A tyrosine sits on a loop at the site studied here, among helices bearing both greasy and charged side chains. It belongs to the target, a response regulatory domain-containing protein from Salinarimonas, and the binder is a 63-residue helical minibinder. Every structure and binding outcome here is computed rather than measured.

Target sequence: MNTVLLVDADVIVRNQLAEFLRECGLRVVEASSAEEARTFLAEAALGIDVVLVDARLPGTETAFALRGFVASAHPEATVILAGSLDKAVDHAADLCEDGPDMPKPYDPKSVLDRIKRLRAERDRES

Starting binder: MSEAERALRRLAEIANRLVREGRLSPIRAFLSLLMAGIRILRGEDPREVYRRVARIFRERYGQ

Predicted starting complex, target first:
């Protein structure tokens, strides 16, 4: 119930969604491809309950193929395909609200501070 | 104030109103605004991001 495998090739989006879900009390495993996701799913100790995957996942294996694999090899896990960033947001919010911990209210105005920090970090990188 | 900051502040005002009205959860508001900010950070036009997210807020949560 508590572990999400988040599959998205966009490093910034994936990291921020993962941070959000972790702040909601969920454990998050991040993968950038269907191949990497299969590797994590094979590790029974991770206890993956939900796979949240970008439907437009690049690479040789599609998100649909990953869903088929999970349905056959790991039927205990639920796969959620997100067809857009807006849909991924909706699914992540649903997971947070239905998770094991009570969701914490966030101040919408604090987003500006987080974006400023991300921008500053990017400007400092080499 | 940059175009990016102005767009995000305007979206935050809309989101805050919807939250006060009980139409939008604070969690969804925060995450929606965060993703809007990330789109702008990646180089999308702040005006276009504003229009898109504001339309979603209106269509999904407004009356």
């Amino acid at each position: 119930m508590n572990t999400v495998l988040l599959v998205d090739a966009d490093v910034i989006v994936r990291n921020q969604l993962a941070e959000f879900l972790r702040e909601c009390g969920l454990r998050v495993v991040e993968a950038s491809s269907a191949e990497e996701a299969r590797t994590f799913l094979a590790e029974a100790a991770l206890g993956i309950d939900v796979v949240l995957v970008d439907a437009r996942l690049p690479g040789t294996e599609t998100a649909f193929a990953l869903r088929g694999f999970v349905a056959s090899a790991h039927p205990e896990a639920t796969v959620i395909l997100a067809g857009s960033l807006d849909k991924a947001v909706d699914h992540a919010a649903d997971l947070c609200e239905d998770g094991p911990d009570m969701p914490k209210p966030y101040d919408p105005k604090s987003v500006l501070d987080r974006i400023k920090r991300l921008r500053a970090e990017r400007d400092r990188e080499s | 104030m940059s175009e990016a900051e102005r767009a995000l502040r305007r979206l935050a005002e809309i989101a805050n109103r919807l939250v006060r009205e009980g139409r939008l959860s604070p969690i969804r508001a925060f995450l929606s605004l965060l993703m809007a900010g990330i789109r702008i950070l990646r180089g999308e036009d702040p005006r276009e991001v504003y229009r898109r997210v504001a339309r979603i807020f209106r269509e999904r949560y407004g009356q």

Each trial makes one or more swaps in the running best, initially the starting binder. Swaps are carried forward only when predicted binding improves.

Q: Following S25H and R52K, how does the binder's predicted binding compare with the running best?

A: It is worse. The binder's loop residue Ser25 hydrogen-bonds to target Glu97, and its Arg52, on helix 3, forms a salt bridge with target Asp86. The variant has no reliable modelled pose. Histidine is bulkier than serine and lysine is shorter than arginine, so either could disturb a polar link.

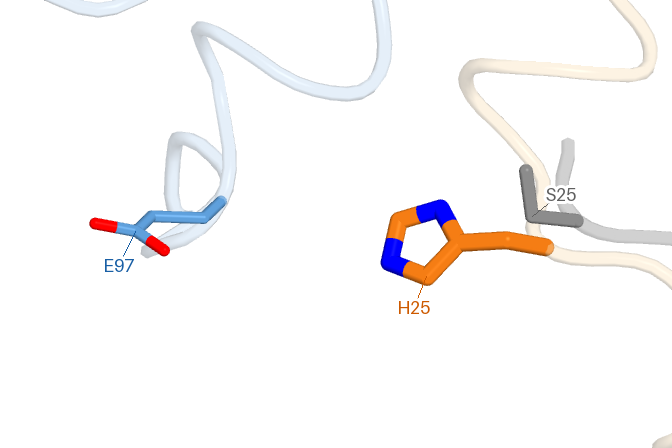
S25H beside target Glu97, with the old side chain gray, the new one orange and target residues blue. Only one of the repeated predictions is pictured each time, with dashes for its possible hydrogen bonds; a bond that most other predictions lack is treated as absent in the text.

Q: Is predicted binding diminished in the I27H, L31V, K-for-R variant that combines those two swaps with R42K?

A: No, it is enhanced, and this becomes the running best. All three sit on binder helix 2. His27 keeps isoleucine's contacts with target Phe20, Cys96 and Pro103 but leaves Ala93. Val31 stays on target Phe20 and Val89 but leaves Leu17, and Lys42 preserves the salt bridge to target Asp10. Binder Phe30 now reaches target Phe20, while binder Leu33 loses target Pro108. The helix may be settling differently, but no single swap can take the credit.

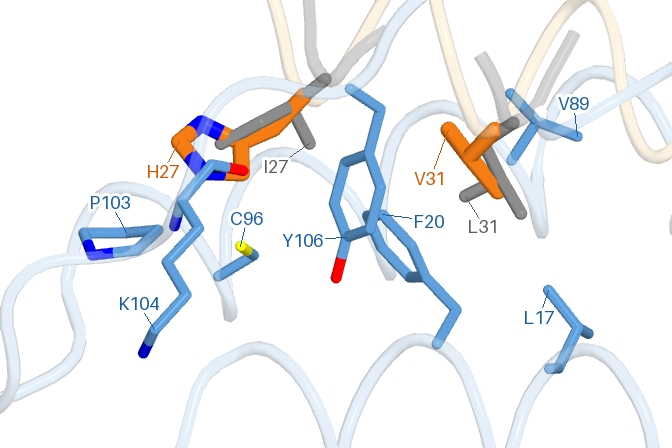
I27H and L31V with target Leu17, Phe20, Val89, Cys96 and Pro103.

Q: True or false: A12W with G37P makes the binder a weaker predicted binder.

A: True, much weaker, with no dependable pose. Binder Ala12, on helix 1, rests against target Pro108, and binder Gly37, on helix 2, grazes target Ile115. Tryptophan may be too large for the first spot, and proline tends to break a helix.

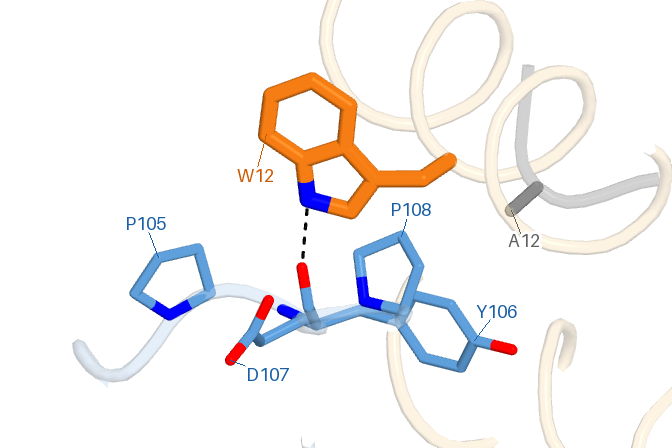
A12W near target Tyr106 and Pro108.

Q: What is the net predicted effect of H27S?

A: A net gain in binding, so Ser27 is carried forward. Binder His27 lies against target Phe20, Cys96 and Pro103, whereas serine keeps only Phe20 in this model. Lost contacts do not explain a gain, but a small side chain may let the start of helix 2 sit more comfortably.

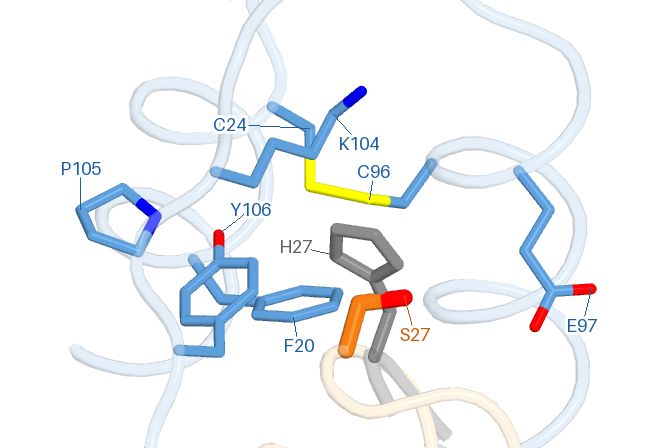
H27S beside target Phe20 and Cys96.

Q: Claim: the I38F, R39M, L41Q variant is predicted to bind better than the running best. Agree or disagree?

A: Disagree; it is far worse, and its placement is uncertain. On binder helix 2, Ile38 contacts target Ile12 and Gln16, while Arg39 lies on target Leu85 and pairs with Asp86. Binder Leu41 nestles among target Ile115, Leu118, Arg119 and Arg122. The swaps add bulk, remove a charge and put a polar group in a greasy spot, any of which could hurt.

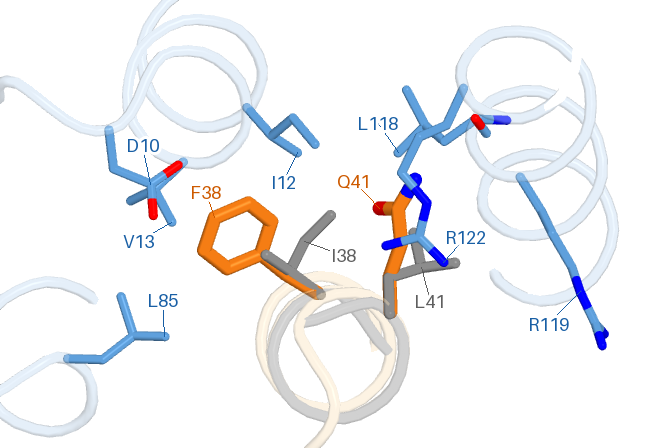
I38F and L41Q, laid onto the earlier design's pose, with target Ile12, Leu118, Arg119 and Arg122.

Q: Say S27Q and R28I go into the binder. Predicted gain, loss, or no real change?

A: A large loss, leaving no trustworthy pose. Binder Ser27 touches target Phe20, and binder Arg28 lies over target Ala93, forming salt bridges with Asp90, Asp94 and Glu97. Isoleucine cannot pair with that acidic cluster, and glutamine restores bulk where shrinking has just helped. Both are plausible causes.

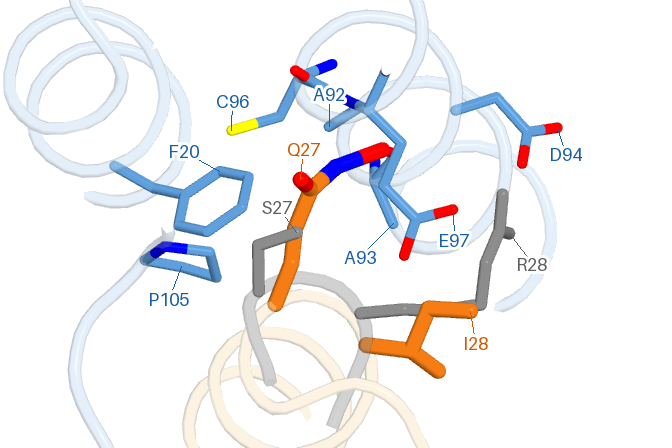
S27Q and R28I with target Phe20, Ala93, Asp94 and Glu97.

Q: With R28K, R39Q and K42Q, how does predicted binding compare with the running best?

A: It is far worse. Binder Lys28 holds target Ala93 and Asp94 but loses Asp90 and Glu97. Binder Gln39 stays on target Leu85 without the bridge to Asp86, and binder Gln42 trades the bridge to target Asp10 for a hydrogen bond. Together these losses suggest that charge pairing along helix 2 matters.

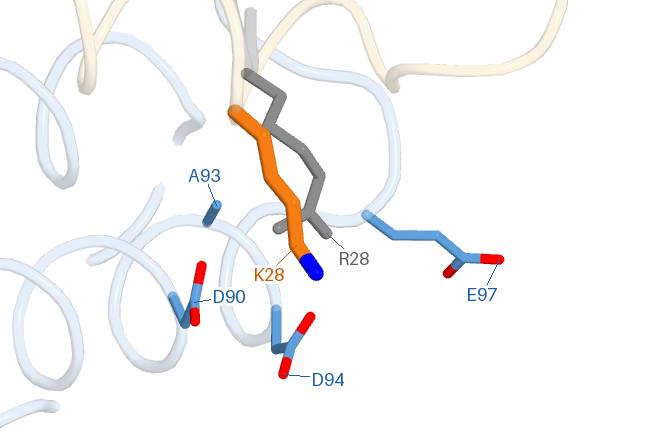
R28K facing target Asp90, Ala93, Asp94 and Glu97.

Q: Does the R9K, S25D variant show diminished predicted binding?

A: Yes, greatly diminished. Binder Arg9, on helix 1, touches target Leu112 near the like-charged Lys116, and binder Ser25 hydrogen-bonds to target Glu97. Neither replacement keeps a stable contact. Nearby packing rearranges, and binder Arg28 also loses its bridge to Glu97. Asp25 may be repelling that glutamate, though its effect is not isolated.

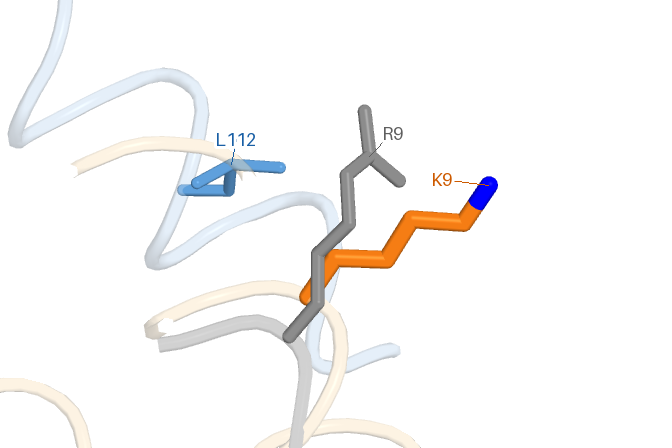
R9K near target Leu112.

Q: True or false: L8I with L33T weakens predicted binding.

A: False, it strengthens it, and both swaps join the running best. Binder Ile8, on helix 1, covers target Leu112 and Ile115 as leucine did. Binder Thr33, on helix 2, likewise keeps target Val111. The branched side chains may fit this hydrophobic patch more neatly, but the unchanged partners leave the gain unexplained.

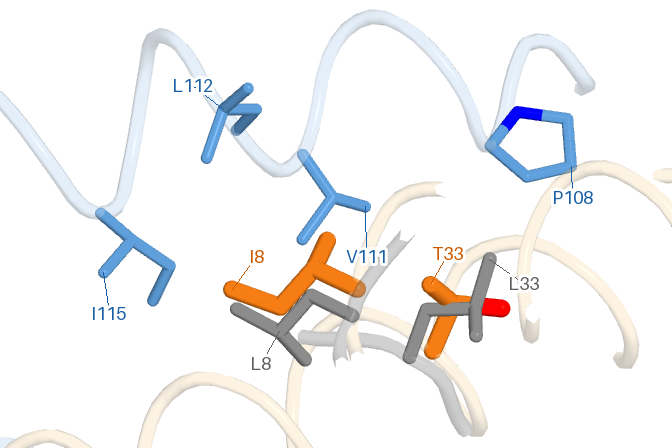
L8I and L33T with target Val111, Leu112 and Ile115.

Q: What is the net effect on predicted binding when the running best receives M35L?

A: A large net loss, with no convincing pose. Binder Met35 extends from the middle of helix 2 to target Gln16, Leu17, Leu85 and Val89. Leucine is also hydrophobic, so shape is the likely problem: it is shorter and forks nearer the backbone.

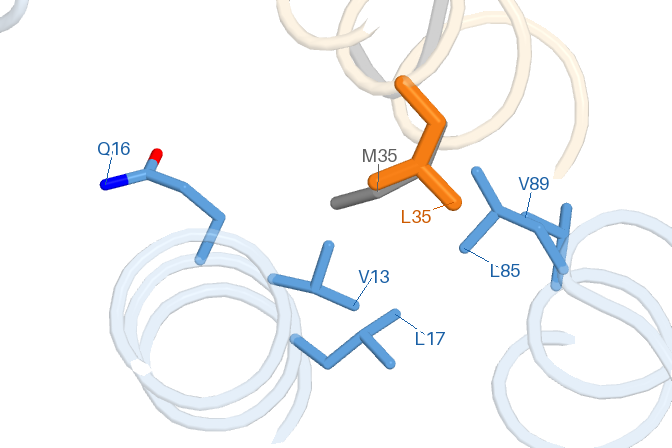
M35L among target Val13, Gln16, Leu17, Leu85 and Val89.

Q: Claim: V31T with I38F gives a better predicted binder. Agree or disagree?

A: Disagree; it is much worse and cannot be placed reliably. Binder Val31 sits against target Phe20 and Val89, where threonine would bring a hydroxyl into greasy surroundings. Binder Ile38 touches target Gln16. Phe38 has now appeared in two poor variants, which suggests crowding, but never alone.

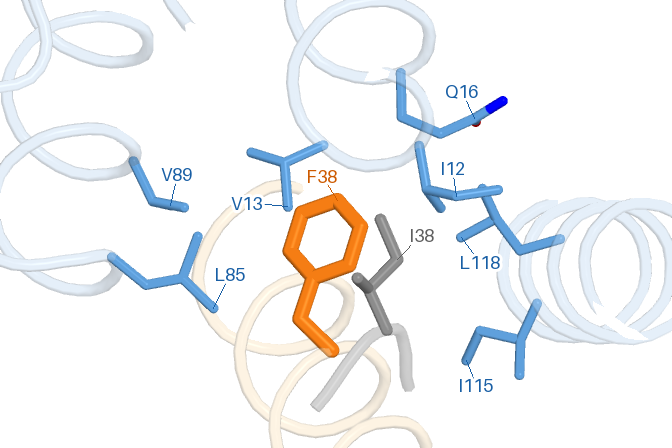
I38F with target Ile12, Val13, Gln16 and Leu118.

Q: Suppose the binder takes L34V. Is a gain, a loss or no real change expected?

A: A large loss. Binder Leu34, on helix 2, presses against target Val111 and Arg114, while valine only brushes them and Gln16. The shorter side chain probably leaves a gap between the proteins.

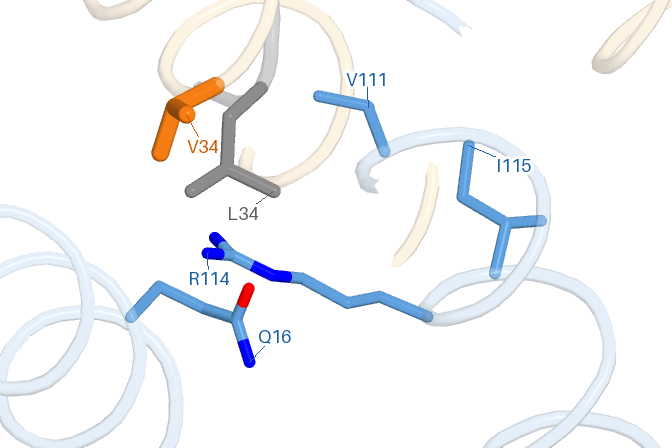
L34V with target Gln16, Val111, Arg114 and Ile115.

Q: Following S32T and M35F, how does predicted binding compare with the running best?

A: It is better, and both swaps are kept. Binder position 32 only skims target Val89, as either serine or threonine. Binder Phe35 retains methionine's contacts with target Gln16, Leu17, Leu85 and Val89 and adds Val13. Given the leucine result, this pocket seems to reward reach, although Thr32 may share the credit.

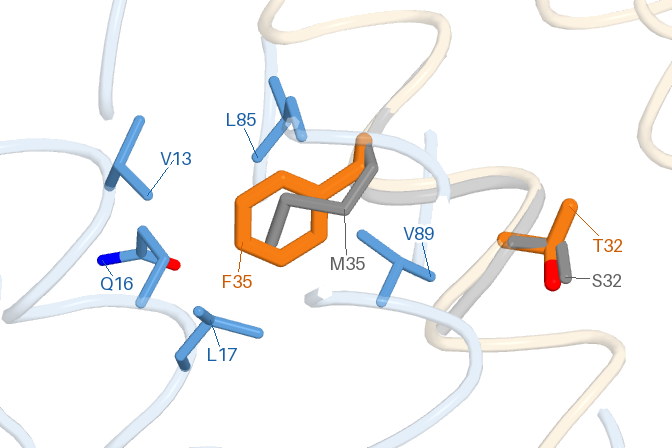
M35F and S32T with target Val13, Gln16, Leu17, Leu85 and Val89.

Q: Is predicted binding diminished by R9K, R28Y and F30V?

A: Yes, severely, and no firm pose emerges. Binder Arg9 hardly meets target Leu112, but binder Arg28 engages the target's acidic cluster, which tyrosine cannot match in charge. Binder Phe30 spans target Phe20, Tyr106, Ser110, Val111 and Arg114, probably too much ground for valine. These two helix 2 swaps are the likelier causes.

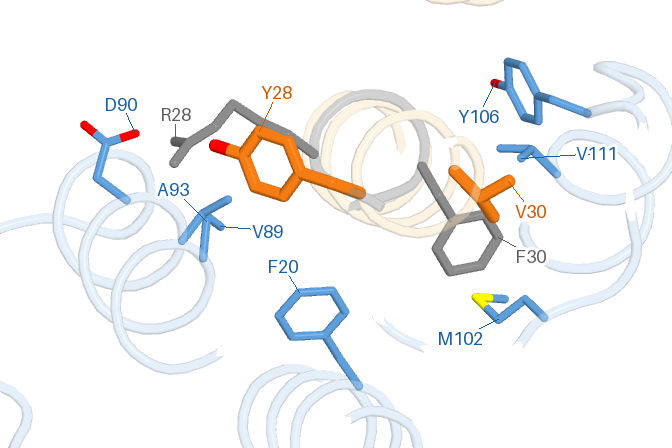
F30V and R28Y with target Phe20, Asp90, Ala93, Tyr106 and Val111.

Q: True or false: A29I with L41F makes a weaker predicted binder.

A: True, far weaker. Binder Ile29 touches target Tyr106 as alanine did. Binder Phe41 keeps target Leu118, Arg119 and a backbone hydrogen bond to Arg122, but shifts its packing from Ile115 to Arg122. On binder helix 1, Ile8 loses target Ile115, and Ala12 and Ala15 lose their links to target Tyr106. The added bulk may push that helix away, which a new contact between binder Ile56 and target Asp86 does not offset.

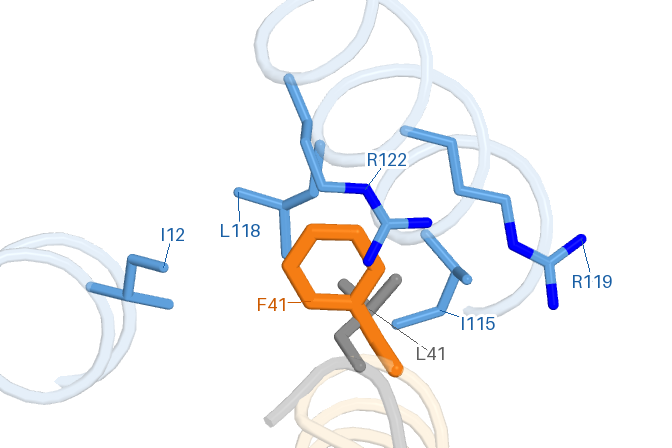
L41F with target Ile115, Leu118, Arg119 and Arg122.

Q: What net change in binding is predicted for G37M, R52D and R60L?

A: A large net loss, without a credible pose. Binder Gly37 lies just off target Ile115, where methionine may not fit. On binder helix 3, Arg52 pairs with target Asp86 and Arg60 with target Asp90. Aspartate would turn the first attraction into repulsion and leucine would erase the second, so the cause cannot be singled out.

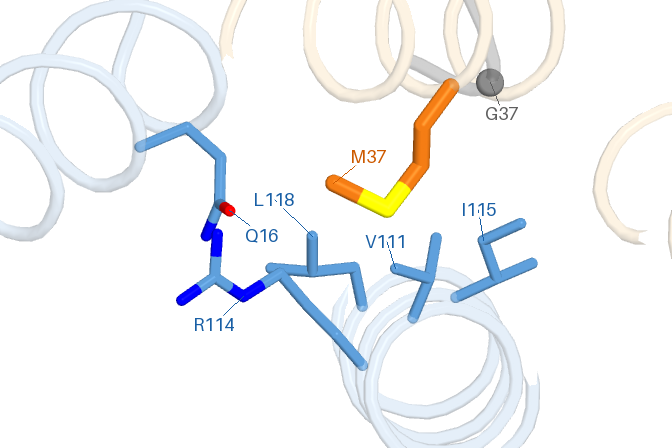
G37M with target Gln16, Val111, Arg114, Ile115 and Leu118.

The best design overall carries L8I, I27S, L31V, S32T, L33T, M35F and R42K. It is predicted to bind far better than the starting binder, with a confidently modelled interface.

Final binder: MSEAERAIRRLAEIANRLVREGRLSPSRAFVTTLFAGIRILKGEDPREVYRRVARIFRERYGQ

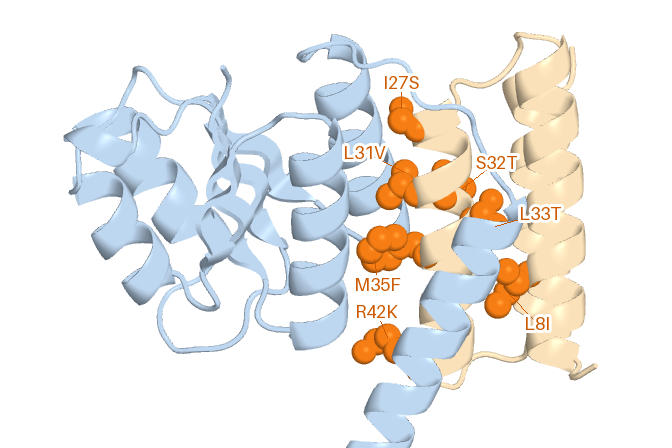
The final complex, with the target pale blue, the binder pale orange and side chains that differ from the start as orange spheres.

The predictions favor a binder whose helix 2 lays well-fitted hydrophobic side chains along the target. Binder position 35 suits a long or aromatic residue reaching target Leu17, Leu85 and Val89, and position 34 prefers leucine's reach toward target Arg114. Binder Phe30 and Val31 cover target Phe20, Ile38 and Leu41 meet target Leu118, and Ile8 and Thr33 cover the patch around target Val111 and Leu112. Position 27 does best small, while binder Ala12, Ala15 and Ala29 lie close against target Tyr106.

Around this core, the models favor positive binder residues facing the target's acids: Arg28 at Asp90, Asp94 and Glu97, Arg39 and Arg52 at Asp86, Lys42 at Asp10, and Arg60 at Asp90. Binder Ser25 adds a hydrogen bond to target Glu97.

The clearest things to avoid in the binder are valine at 34 and leucine at 35, each tested alone. Combined swaps also argue, less directly, against removing the positive charges, placing an acid at 25, shrinking Phe30, putting proline in helix 2, or adding bulk at 12, 29, 37, 38 or 41.